The target was the AbiEi antitoxin C-terminal domain-containing protein from Rhodococcus.

Target sequence: MTGWADSESGASGQVDPDSLLRQLAVAQAGYFTARQATGNGIGTDGFRPRIEAGLWIRIDTDLFRMSDSPQTKFDEFARWCAWYEGAAVVSHQSAADLHGMGHLQPRFLHLSTLDQRTVPSNRLALHHRVLSDRDCEVVGCFRVTTPARTAVDLAAGGVSQEVLDELVGDAITLGRVDSDELHAAVAGEPATVADRIALALLSAG

Starting minibinder sequence: SDEERRAILERVREEAERVLREEFGIDEEEVEDVVEGLLQDVSSISNLEELYDEVIEDLRQEFERRRRRR

Co-folded model of the target and the binder:
């Protein structure tokens, strides 16, 4: 890429809004919202022509996908994290499954977010929690809670100590977490949560 | 709220127990084990009230599949 215009159609020197939107969509597995499209300069009257031309696939009222984007292994995670425009993190049972911790077999897709919009799905389990950047890691085009944060979140939830022992033990055996990371992750949690993590660490040792 | 969370979890427990006992005839030891596992899976979910019907229907479908395989 050379020059500020970079495009063969850049005779006017303006940045092509479709190119800007595509750059955003690539970072989101091809997904983008109506707000993201308008924010990159594509007015709502431009949506239907692009759908009819086969450039966009409408996923729901406010979510689209570039038609030429390949679907990935974790497409459902990417879809819903894009719907949340980065305000949601894959967490709890879904994060544990993704990390290979325990055998939780989640019934729903678990997301942590403070976003209170009505979600157009009955398959999302939402957790209203504050997460810092250090609690999250990137997997492809979406964020997931770290193995340590995932274990602490589940300890704070309702899983039995037997289940917690297994998922912590799995994470340690896989080399995904150590005791220092777990101790750091429980900092600021109630003593009952910290005690459960300490018991799980003893069981793993 | 904690009170609302306890209320929805109790509703899930009661209906799951009823479904397993009355619709599928599952013995009490297995009912207790299955229901406790279900409650562990959903206990921290903030929007559980909105998912209630799906939780119960997923359970029903699982045991309907088991019944048909016998």
């Amino acid at each position: 890429m050379t020059g500020w215009a970079d495009s063969e159609s850049g005779a006017s020197g303006q940045v092509d809004p479709d190119s800007l939107l595509r750059q955003l969509a690539v970072a989101q597995a091809g997904y983008f919202t109506a707000r993201q499209a308008t924010g990159n300069g594509i007015g709502t009257d431009g949506f239907r022509p692009r759908i009819e031309a086969g450039l966009w696939i409408r996923i729901d009222t406010d979510l689209f996908r570039m038609s030429d984007s390949p679907q990935t292994k974790f497409d459902e995670f990417a879809r819903w994290c894009a719907w949340y425009e980065g305000a949601a993190v894959v967490s709890h049972q879904s994060a544990a499954d993704l990390h290979g911790m325990g055998h939780l077999q989640p019934r729903f897709l678990h997301l942590s977010t403070l976003d209170q919009r009505t979600v157009p799905s009955n398959r999302l389990a939402l957790h209203h929690r504050v997460l810092s950047d250090r609690d999250c890691e990137v997997v492809g085009c979406f964020r997931v809670t770290t193995p340590a944060r995932t274990a602490v979140d589940l300890a704070a939830g309702g899983v039995s100590q037997e289940v917690l022992d297994e998922l912590v033990g799995d994470a340690i055996t896989l080399g995904r977490v150590d005791s220092d990371e777990l101790h750091a992750a429980v900092a600021g949690e109630p003593a009952t949560v910290a005690d459960r993590i300490a018991l799980a660490l003893l069981s793993a040792g | 709220s904690d009170e609302e969370r306890r209320a929805i979890l109790e509703r899930v427990r009661e209906e799951a127990e009823r479904v397993l006992r009355e619709e599928f005839g599952i013995d009490e030891e297995e009912v207790e084990d299955v229901v406790e596992g279900l409650l562990q899976d959903v206990s921290s979910i903030s929007n559980l009230e909105e998912l209630y019907d799906e939780v119960i229907e997923d359970l029903r479908q699982e045991f309907e599949r088991r019944r048909r395989r016998r």

All structures and outcomes described here were predicted by computation, and none was tested in an experiment.

The first design changed the binder's L to P at position 38 and L to V at position 51, and was predicted to perform far worse than the starting template. In helix 2, L38 had rested against the target's R107, whereas proline found no lasting partner. In helix 3, the shorter V51 still reached the target's F108 and N122 but lost A125. Proline tends to disrupt helices, which may explain why the binder's nearby D41 also lost its salt bridge to R107.

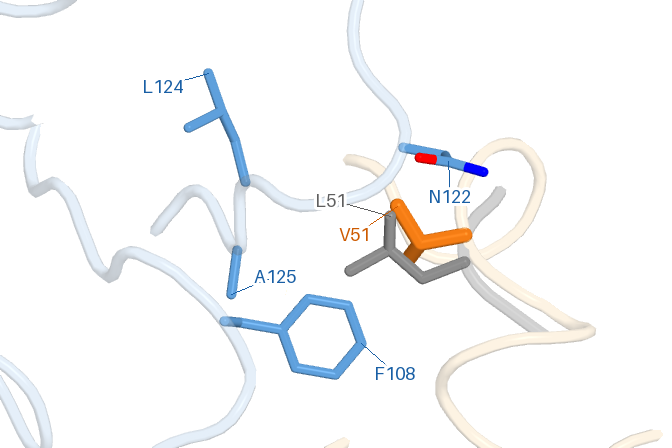
L to V at position 51, with the old side chain in gray, the new one in orange, and target residues F108, N122, L124 and A125 in blue. The close-ups each come from a single predicted structure, whose polar contacts are dashed; the description keeps to bonds found in a majority of the models.

A design with N to L at position 47, L to M at position 51 and V to A at position 55 was expected to bind far more weakly than the template. It could not be placed reliably on the target. The binder's loop residue N47 had hydrogen bonded to the backbone of target residues L124 and L126, while its L51 and V55 had both touched the target's F108. Disturbing the polar and greasy contacts together may have been too much.

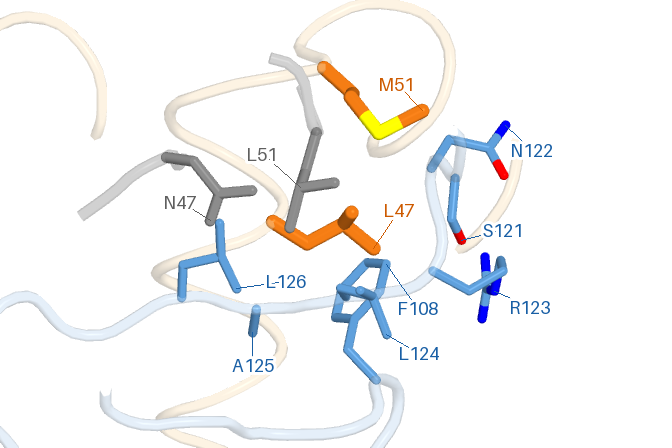
L to M at position 51 and N to L at position 47, overlaid on the earlier pose near target residues F108, L124 and L126.

With S to L at position 46 and V to M at position 55, predicted affinity fell far below the template's. No dependable binding arrangement emerged. The binder's S46 had hydrogen bonded to the target backbone at L126 and H128. Leucine lacks serine's hydroxyl, and methionine might have crowded the target's F108, so either could have been responsible.

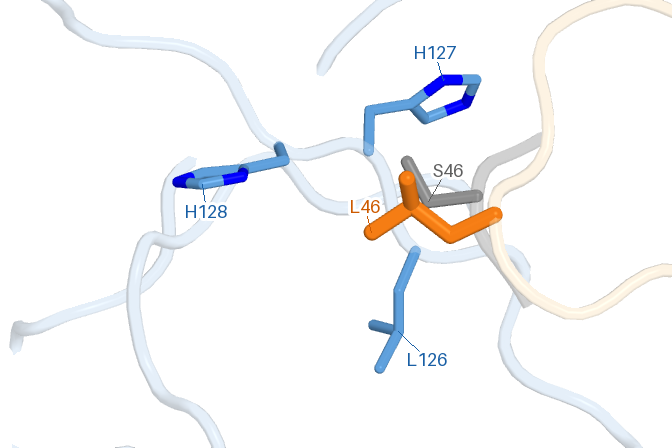
S to L at position 46, beside target residues L126, H127 and H128.

Pairing N to E at position 47 with E to A at position 54 gave a predicted gain in affinity. The binder's E47 gave up asparagine's hydrogen bonds. Its A54 still touched the target's F108 and N122, but lacked glutamate's hydrogen bond to N122 and salt bridge to R123. These losses did not explain the gain, though the binder's Q40 picked up hydrogen bonds to the target's Q93 and S160, and alanine may have steadied helix 3. This design became the template.

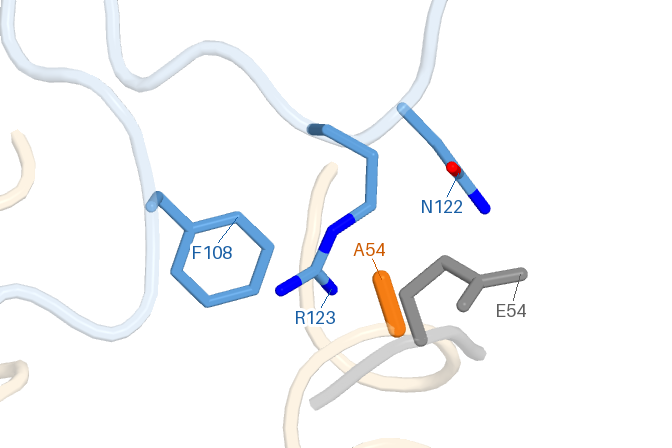
E to A at position 54, near target residues F108, N122 and R123.

The design carrying S to A at position 43 and L to M at position 51 performed worse than the template in the predictions. Binder position 43 only grazed the target's Q93 and its loop from G157 to V159, before and after. At position 51, methionine kept the target's F108 but exchanged N122 and A125 for L124. The cost could not be assigned to either mutation alone.

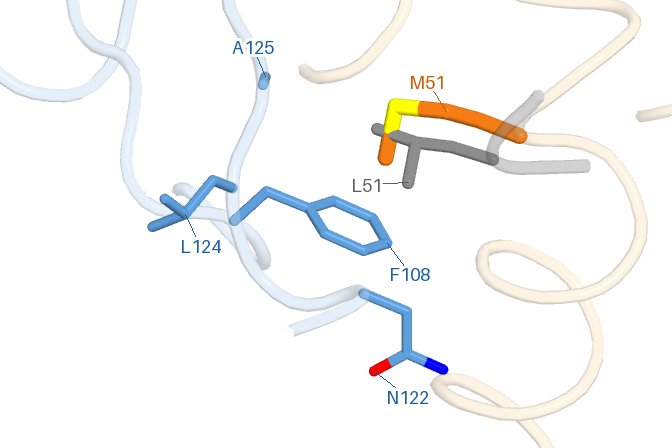
L to M at position 51, among target residues F108, N122, L124 and A125.

Combining D to E at position 41, L to M at position 51 and D to A at position 58 was expected to strengthen binding. In helix 2, the binder's D41 had engaged the target's Q93, Q105 and R107. Glutamate, one carbon longer, kept the R107 salt bridge and hydrogen bonded to the target's H110 and the backbone of R107 and F108. The binder's A58 traded salt bridges with the target's R107 and R123 for contact with F108, and M51 again met F108 and L124. Glutamate's reach was a plausible reason for the gain, though it was not isolated. All three mutations entered the template.

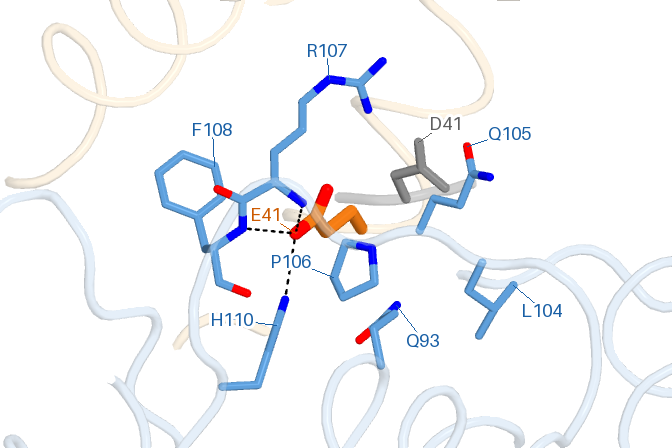
D to E at position 41, with target residues Q93, R107, F108 and H110.

With L to R at position 38, E to R at position 41 and S to D at position 44, modelled affinity dropped sharply. The binder sat differently on the target, and none of the new residues held a consistent contact. Previously, its L38 and E41 had met the target's R107, and the backbone of its S44 had bonded to H127. Arginines facing the positively charged R107 were probably repelled.

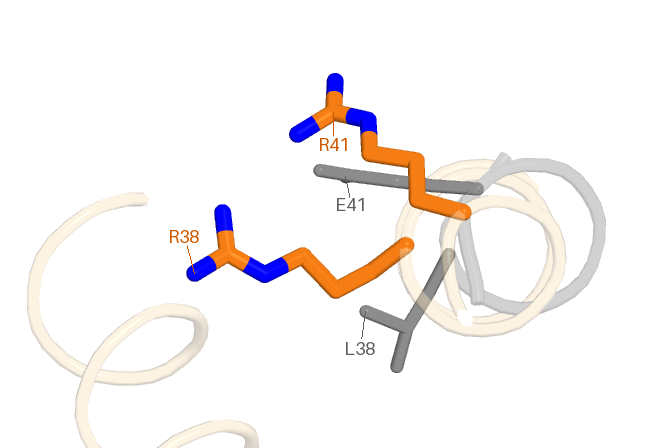
E to R at position 41 and L to R at position 38, with the old binder overlaid on the new pose and no target residue near enough to draw.

Mutating I to V at position 45, S to N at position 46 and A to L at position 54 brought a large predicted loss. The binder's V45 still touched the target's A125, and L54 added F108 to its contact with N122. Its N46 hydrogen bonded to the target's H128, but serine's links to the backbone of L126 and H128 disappeared. The binder's Q40 also let go of Q93 and S160 on the target, suggesting that the disturbance spread beyond the loop.

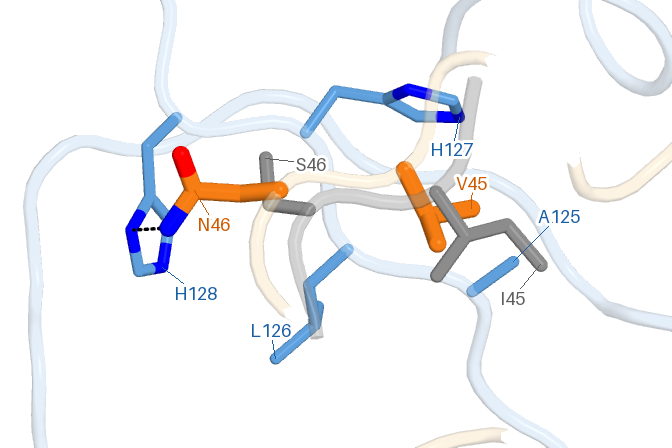
S to N at position 46 and I to V at position 45, along target residues A125 to H128.

A design with E to Q at position 41 and E to T at position 47 was predicted to fare far worse than the template. Its placement on the target was uncertain. The binder's E47 had only brushed the target's H128, so position 41 was the likelier cause: glutamine has nearly the shape of glutamate, but no charge to pair with the target's R107.

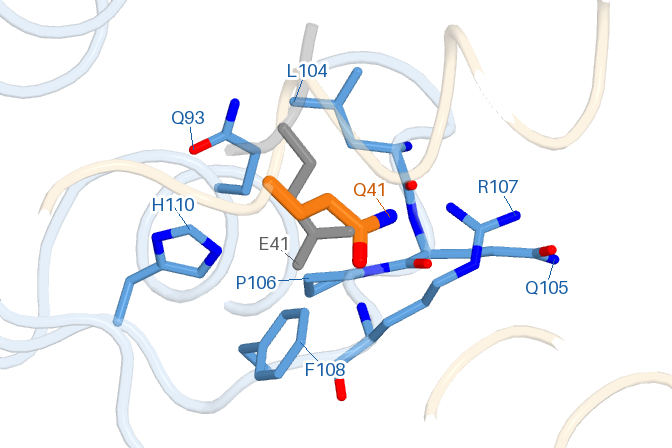
E to Q at position 41, overlaid on the earlier pose near target residues R107, F108 and H110.

Changing E to Q at position 47 and L to F at position 59 was expected to weaken binding greatly. The binder's Q47 settled against the target's H128, which glutamate had only skimmed, while F59 in helix 3 lost leucine's marginal contact with the target's R107. Such small differences did not account for the outcome.

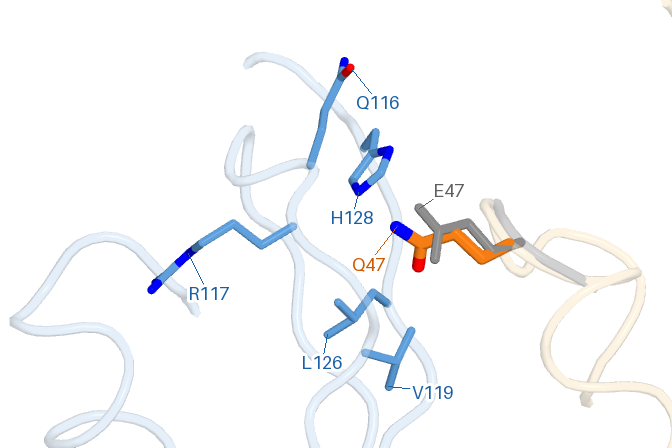
E to Q at position 47, near target residues R117, L126 and H128.

With E to N at position 47 and V to I at position 55, predicted affinity rose above the template's. Restoring the binder's original asparagine brought back its hydrogen bonds to the target backbone at L124 and L126. Isoleucine kept valine's contact with the target's F108 while offering slightly more hydrophobic surface. Either could have helped, and both were carried into the new template.

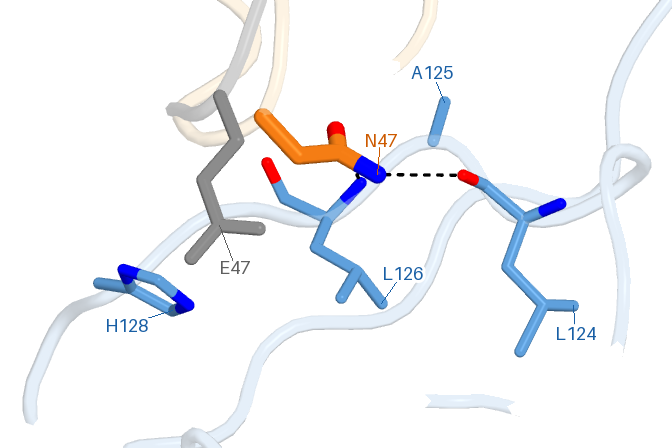
E to N at position 47, beside target residues L124, A125, L126 and H128.

The combination of G to D at position 37 and E to H at position 41 led to a steep loss in predicted affinity. No convincing complex was found. The binder's G37 had lain at the edge of the target's R107, and putting an acid there did not make up for replacing E41. Histidine probably could not reproduce that residue's salt bridge and hydrogen bonds.

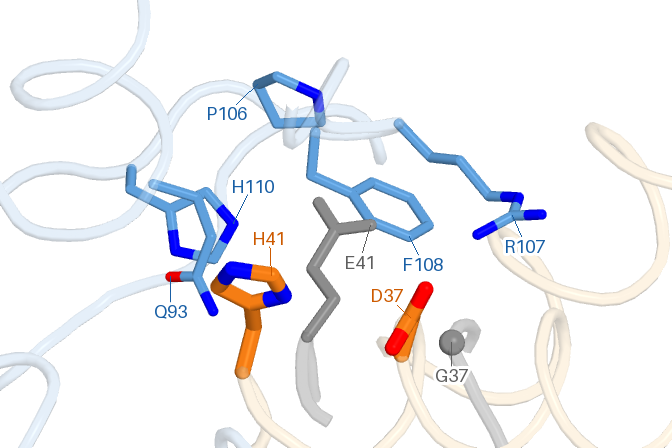
E to H at position 41 and G to D at position 37, overlaid on the earlier pose near target residues Q93, R107 and H110.

The design with I to V at position 45 and A to L at position 58 was computed to perform worse than the template. The binder's V45 retained the target's A125 and H127, and its L58 reached R123 as well as F108. However, the binder's Q40 lost its hold on the target's Q93 and S160, as in the earlier design containing V45. The smaller side chain may have shifted how helix 2 sat, although neither design tested it alone.

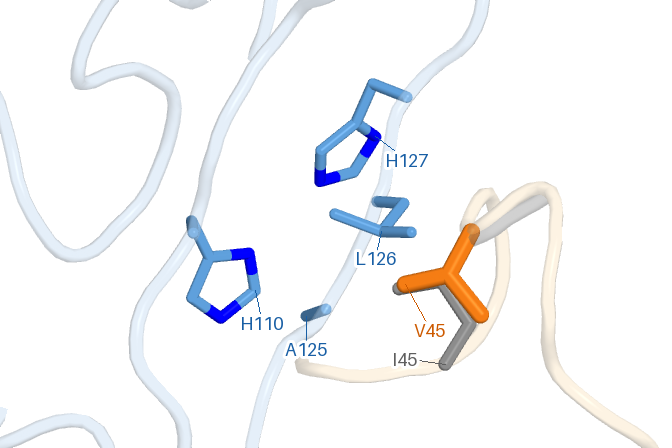
I to V at position 45, among target residues H110, A125, L126 and H127.

A design bearing L to S at position 38, S to A at position 44 and A to R at position 54 was expected to bind much more weakly. It had no well-defined position on the target. The binder's S44 had made only glancing contacts, but its L38 had leaned on the target's R107 and its A54 on N122. Serine may have removed useful packing, and arginine may have been repelled by the target's R123.

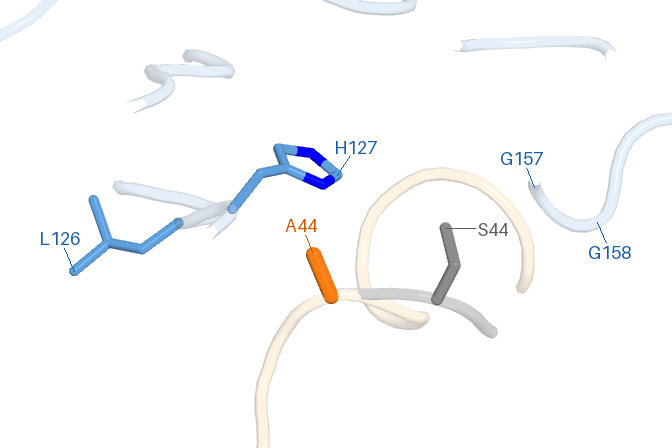
S to A at position 44, overlaid on the earlier pose near target residues H127, G157 and G158.

With E to M at position 41 and V to L at position 42, computed affinity was greatly lowered. The bound structure could not be predicted with confidence. Methionine offered length without the carboxylate that had engaged the target's R107 and H110. Leucine may also have fitted poorly where the binder's V42 had met the target's F108.

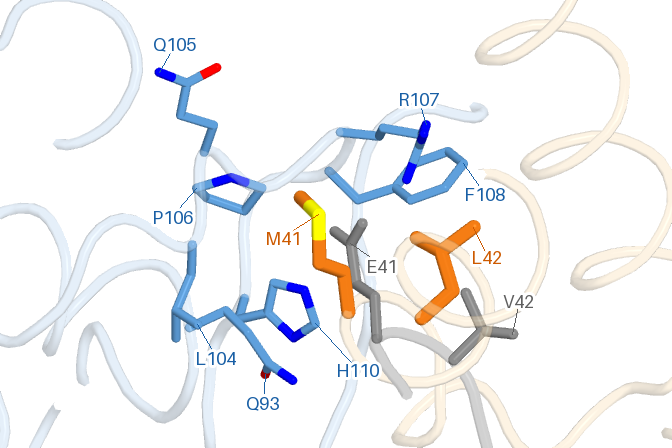
E to M at position 41 and V to L at position 42, overlaid on the earlier pose near target residues R107, F108 and H110.

Mutating L to K at position 38 and A to R at position 54 produced a large predicted loss of affinity. Again, no trustworthy complex emerged. Nonpolar binder residues that had touched the target's R107 and N122 both became positively charged, which probably clashed with a surface already bearing R107 and R123.

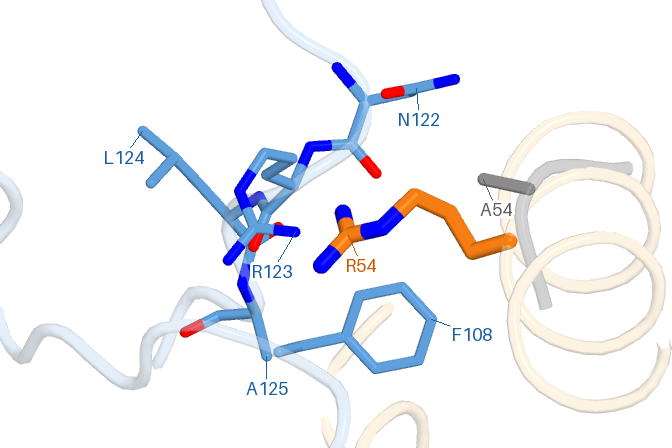
A to R at position 54, overlaid on the earlier pose near target residues F108, N122 and R123.

The best design overall was the template that emerged from E to N at position 47 and V to I at position 55. It was predicted to be far better than the start, with a confidently modelled interface. Its net mutations were D to E at position 41, L to M at position 51, E to A at position 54, V to I at position 55 and D to A at position 58.

Final sequence: SDEERRAILERVREEAERVLREEFGIDEEEVEDVVEGLLQEVSSISNLEEMYDAIIEALRQEFERRRRRR

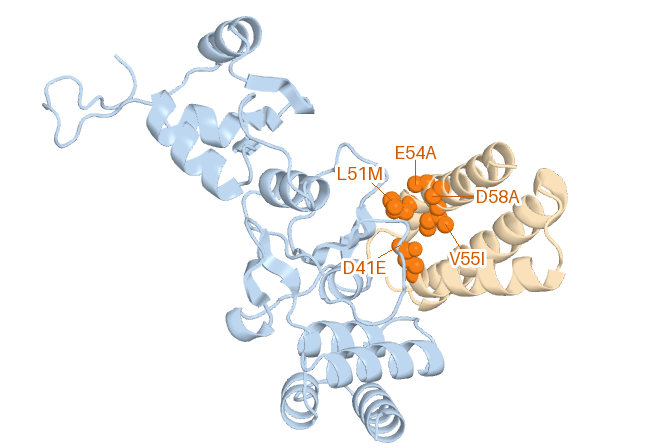
The final complex, with the target in pale blue, the binder in pale orange and side chains that differ from the start as orange spheres.

Because mutations always came in groups, the preferences at single positions were inferences. In helix 2, the predictions favored glutamate at binder position 41, with the charge to pair with the target's R107 and the reach to bond to H110 and the neighboring backbone. Around it, the binder's L38 lay against R107 and its Q40 held the target's Q93 and S160. In the binder's loop, they favored isoleucine at position 45 against the target's A125 and H127, then small polar residues, S46 and N47, that bonded to the target backbone between L124 and H128.

Around the target's F108, the predictions favored a hydrophobic patch formed by the binder's V42, M51, I55 and A58, with a small A54 against the target's N122. The binder's E62, never varied, supplied another salt bridge to R107. Designs were predicted to suffer when they lost the acid at position 41, replaced L38 or S46, shortened I45, enlarged the alanines at positions 54 and 58, or brought positive charge near the target's R107 and R123.